# Nanobody replacements against a zeta toxin domain-containing protein

The target is a zeta toxin domain-containing protein from a Planctomycetota bacterium: MNTVFMTIGFSGSGKSTYAKEYVKYHPDTRIVSPDAFRTMFNGEYKYLPEMDDVITQSTFDAAENLLQAGYNVIIDCGNLTKADDRRGKWKNLHADKFVAFLMPTHKPVDWYVKRRKRKPHRKMDLVTLVETEMRAFEPPTLDEFDEIVRIK

The starting nanobody, numbered sequentially along its chain, is: QVQLQESGGGLVQAGSSLRLACAATGSDFRNLIMGWYRQAPGKQRGMVAIITPSGSTDYADSVKGRFTISRDNAKNTVYLQMNSLKPEDTATYYCHARPRSSNSGVRRGERYWGQGTQVTVSS

All structures and binding changes here are computed predictions, unconfirmed by measurement.

## Across the CDR loops

Problem 1. Does the binder replacement S104R send predicted binding up, send it down, or leave it flat?

Solution. Flat. Neither serine nor arginine at this CDR3 position keeps a contact with the target. The starting design remains the baseline, the best design so far, on which each round builds.

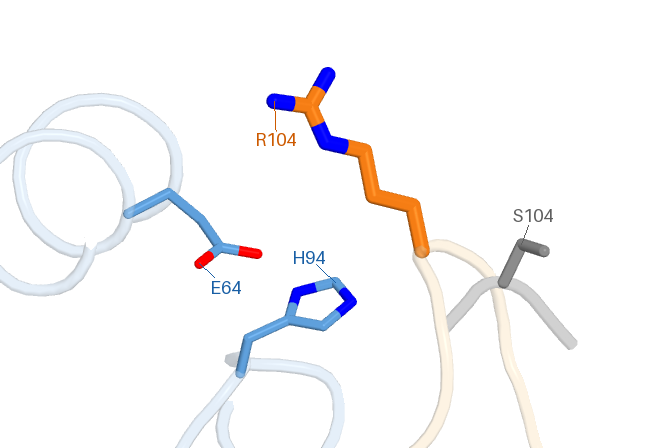
S104R with target E64 and H94, showing the old side chain in gray, the new in orange and target residues in blue. Only one of the repeated predictions is pictured each time, with dashes for its possible hydrogen bonds; only those that persist from model to model count as bonds in the text.

Problem 2. Were the binder to carry T57S+P99E, how would it fare against the baseline?

Solution. Better, by prediction, and both replacements are kept. CDR2 position 57 still grazes target M1, and CDR3 position 99 still has no lasting partner. Binder M47 gains packing against target K97, while binder S101 loses its packing against target F98 and binder R111 its hydrogen bond to the target's L142 backbone. These exchanges do not clearly explain the gain, and neither replacement can be credited alone.

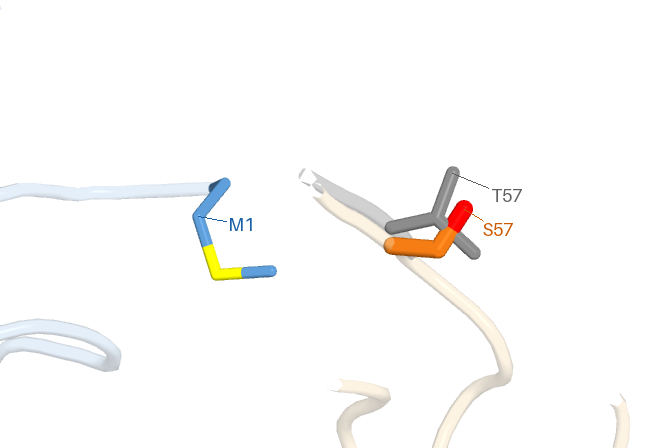
T57S with target M1.

Problem 3. What is your best estimate: does I33F strengthen, weaken or preserve binding?

Solution. It greatly weakens predicted binding. In CDR1, I33 rests against target D96, whereas the variant cannot be placed reliably on the target. The aromatic ring may be too bulky for this space.

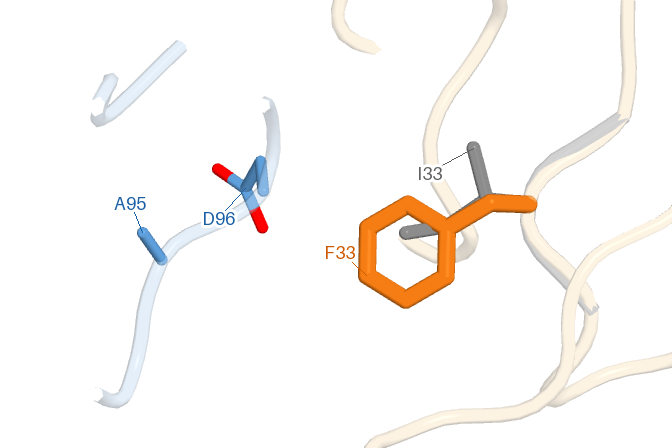
I33F overlaid on the baseline pose, with target A95 and D96.

## CDR3 and the neighbouring CDR2

Problem 4. Up, down or flat: where does S102H take predicted binding?

Solution. Flat, so the baseline stands. Binder S102 has no persistent contact, and histidine only brushes target H94, apparently too lightly to matter.

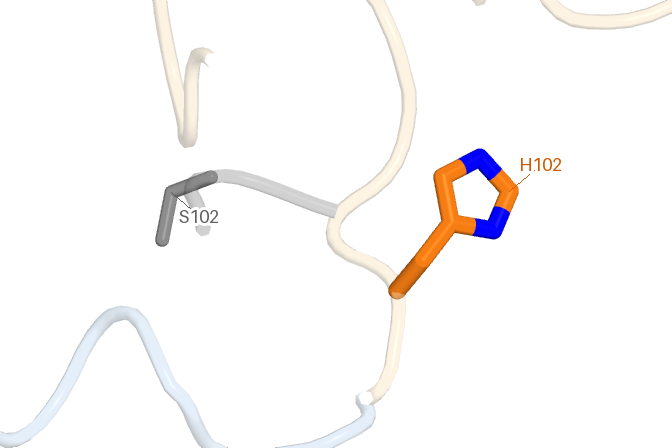
S102H, with the old binder overlaid on the new pose.

Problem 5. How would a binder carrying R98K compare with the baseline?

Solution. It is predicted to do better and becomes the baseline. Both residues form a hydrogen bond to the target's D96 backbone and a salt bridge with target D146. The unchanged contacts leave the gain unexplained, though lysine's smaller charged tip may fit more comfortably.

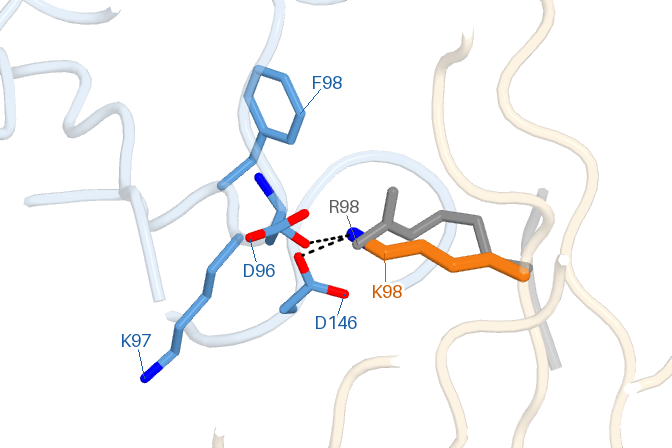
R98K with target D96, K97, F98 and D146.

Problem 6. Would you expect K98R+S104L to strengthen, weaken or preserve binding?

Solution. They weaken it, by this estimate. Binder position 98 keeps its partners and 104 still has none, but binder M47 loses its packing against target K97, and binder S56 its hydrogen bond to the target's M1 backbone. Round 5 points to the restored arginine as a cause, although leucine may contribute.

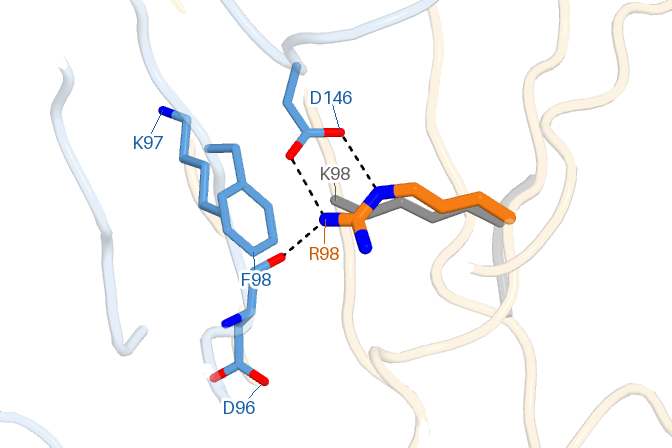
K98R with target D96, K97, F98 and D146.

Problem 7. With S56R+R100I, is predicted binding up, down or flat?

Solution. Sharply down, with no dependable bound arrangement. In the baseline, binder S56 hydrogen-bonds to the target's M1 backbone and binder R100 skims target D96. A long arginine could crowd the first site, or isoleucine could remove useful positive charge near the second. This round cannot separate the two.

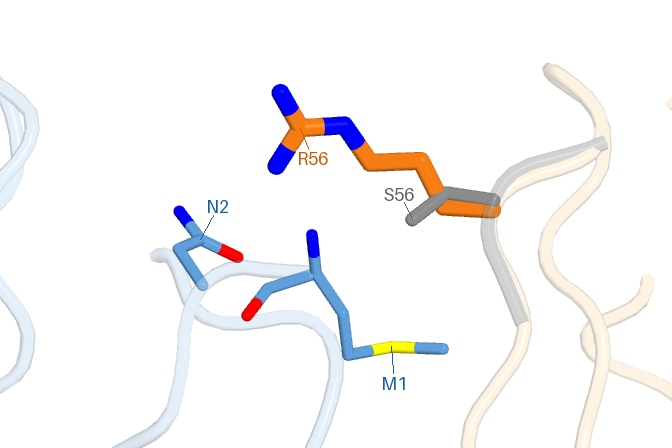
S56R overlaid on the baseline pose, with target M1 and N2.

Problem 8. Were the binder to carry N103Y+R107L, how would it fare?

Solution. Far worse than the baseline, by prediction. Binder N103 lightly meets target H94, as binder R107 does target K91 and N92, but the variant's placement is too uncertain to assign contacts. More hydrophobic side chains may suit this polar patch poorly, though either replacement could be responsible.

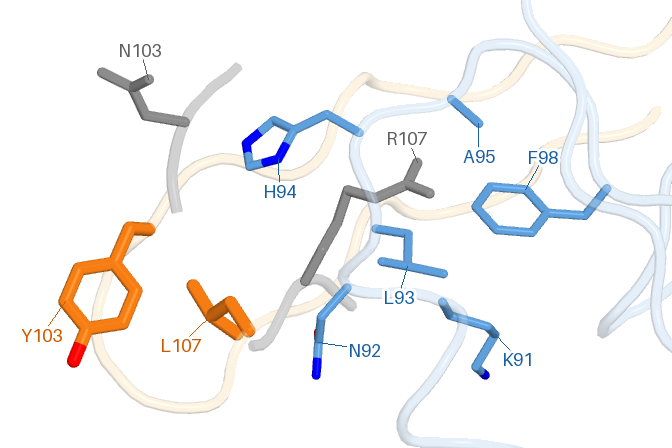
N103Y+R107L overlaid on the baseline pose, with target K91, N92, H94 and neighbours.

Problem 9. By your estimate, does G105T strengthen, weaken or preserve binding?

Solution. It weakens predicted binding. Binder G105 grazes target N92, and threonine loses even that contact. Glycine permits backbone shapes that a branched residue resists, so the loop may need its flexibility here.

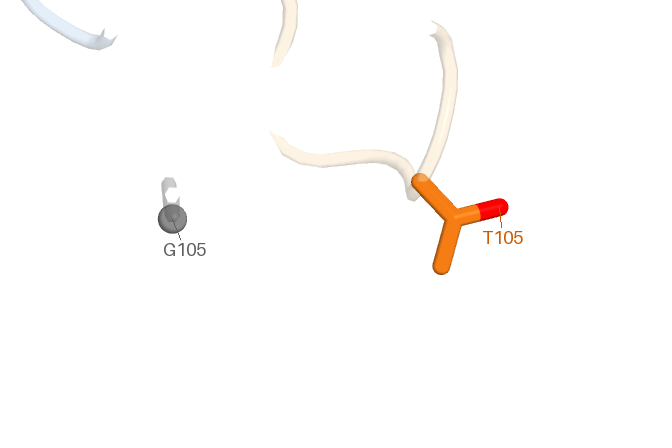
G105T, with the old binder overlaid on the new pose.

Problem 10. Up, down or flat: what is the prediction for R100H+G105A?

Solution. Far down. The baseline's light contacts, binder R100 with target D96 and binder G105 with target N92, give way to an uncertain placement. Histidine is mostly neutral and alanine restricts the backbone. Either could hurt, in keeping with rounds 7 and 9.

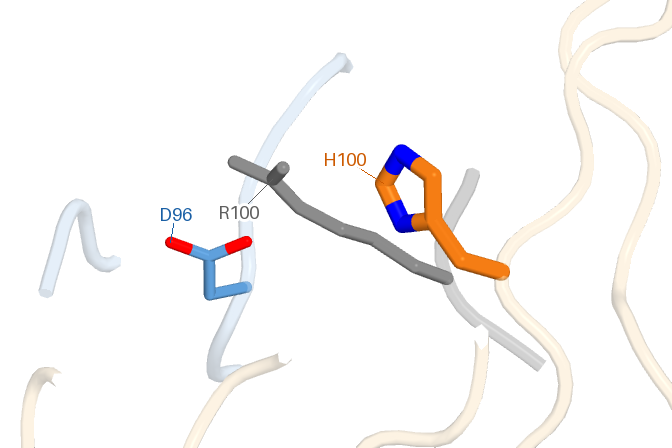
R100H overlaid on the baseline pose, with target D96.

Problem 11. How would the binder fare with S57N+S104D?

Solution. It is predicted to fare far worse, and no convincing complex emerges. Beforehand, binder S57 only brushes target M1 and binder S104 holds no contact, so lost contacts explain little. The added negative charge might disturb CDR3, but asparagine's effect on CDR2 cannot be excluded.

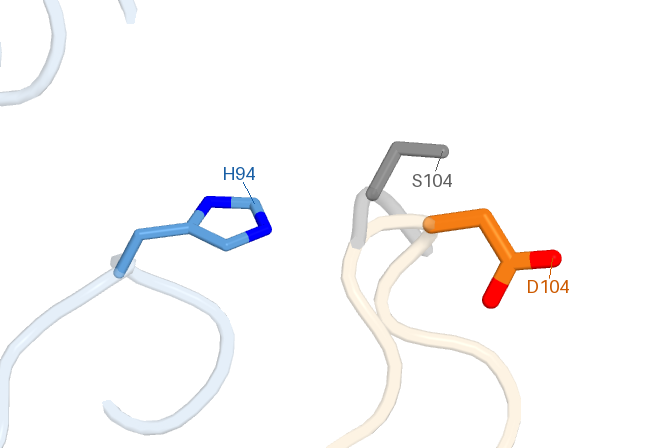
S104D overlaid on the baseline pose, with target H94.

Problem 12. Is G109Y likely to strengthen, weaken or preserve binding?

Solution. It strengthens binding, by this estimate, and joins the baseline. Binder G109 merely skims target D143, whereas tyrosine hydrogen-bonds to the target's A95 backbone and lies against target F98. Binder R100 also gains hydrogen bonds to the target backbone at K91, L93 and A95. With a ring for packing and a hydroxyl for bonding, tyrosine plausibly helps seat the surrounding loop.

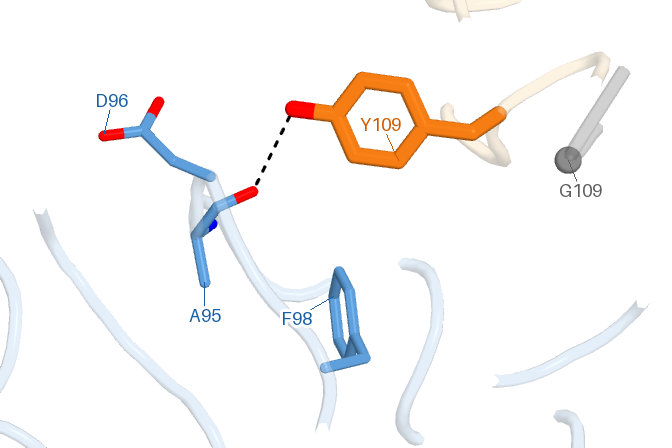
G109Y with target A95, D96 and F98.

Problem 13. On this baseline, is predicted binding up, down or flat with S104R?

Solution. Flat, as in round 1, so serine stays. Neither side chain engages the target consistently.

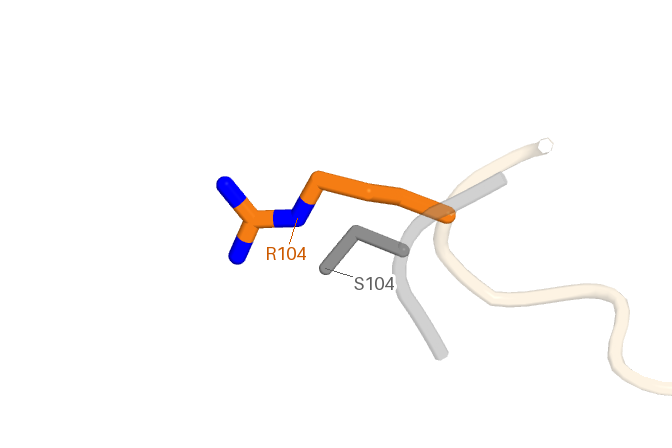
S104R in close-up.

## CDR2 and CDR1

Problem 14. Were the binder to carry D58E, how would it compare with the baseline?

Solution. Far worse, by prediction. Binder D58 forms a salt bridge with target K97, while glutamate only grazes target M1 and the binder shifts. Binder M47 loses its packing against target K97, and binder S56 its bond to the target's M1 backbone. A close approach of like charges, binder R108 and target K91, also disappears without rescuing the design. Since glutamate keeps the charge, its extra length is the likely problem.

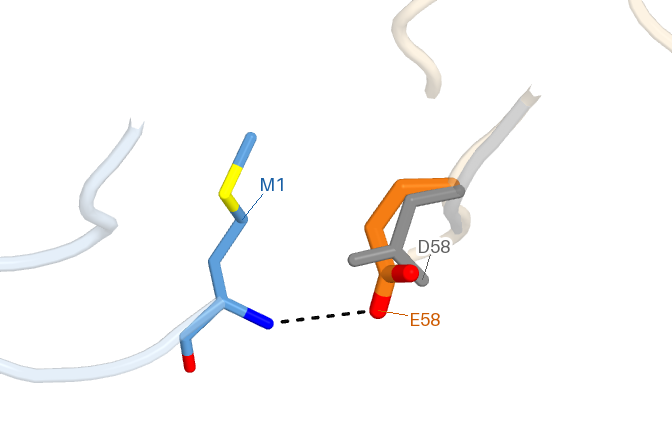
D58E with target M1, the old binder overlaid on the new pose.

Problem 15. What is your estimate for R30S: stronger, weaker or preserved binding?

Solution. Predicted binding is preserved, and the baseline is unchanged. This CDR1 position makes no lasting contact with either side chain, so its charge appears dispensable.

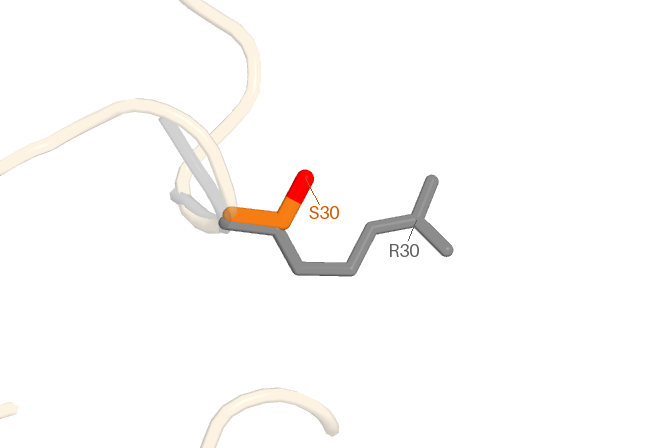
R30S in close-up.

Problem 16. Up, down or flat: how does I50R affect predicted binding?

Solution. Steeply down. Binder I50 nestles against target M1, K97 and D146, and the arginine variant has no trustworthy placement. A long, positive side chain probably disrupts this packing and may repel target K97.

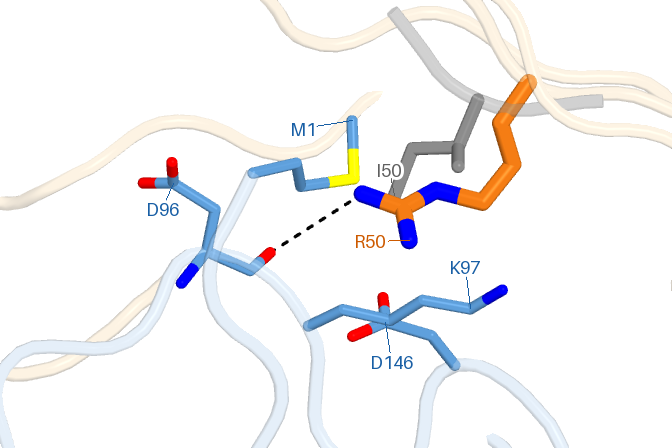
I50R with target M1, D96, K97 and D146.

## The whole interface

The best design carries T57S+R98K+P99E+G109Y and is predicted to bind far better than the start, with a confidently modelled interface: QVQLQESGGGLVQAGSSLRLACAATGSDFRNLIMGWYRQAPGKQRGMVAIITPSGSSDYADSVKGRFTISRDNAKNTVYLQMNSLKPEDTATYYCHAKERSSNSGVRRYERYWGQGTQVTVSS

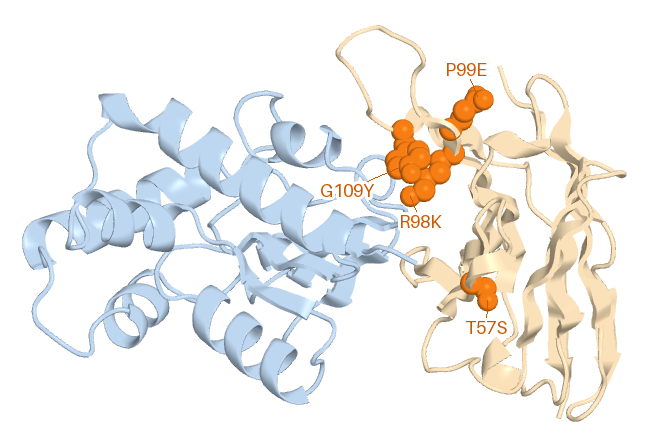
The final complex, with the target pale blue, the binder pale orange and side chains that differ from the start as orange spheres.

The predictions favor compact side chains around target M1, D96 and K97: binder I33, I50 and T52 for packing, S56 for a hydrogen bond and the short, acidic D58 for a salt bridge. Framework residues Y37, R45, M47 and W113 of the binder cover target L142, D146 and E147, though no round tests them.

In CDR3, they favor positive charge facing target D146, supplied by binder R111 and K98, where lysine outperforms arginine. They also favor tyrosine at binder position 109 against target F98, with binder R100 bonding to the nearby target backbone. In the final model, binder R107 and R108 form salt bridges with target E64 and D84, respectively.

The predictions argue against an aromatic ring at binder position 33, arginine at 50, a longer acid at 58 and threonine in place of glycine at 105. Replacing binder S56, R100, N103 or R107, or introducing S57N or S104D, also looks risky, though that evidence comes only from paired replacements.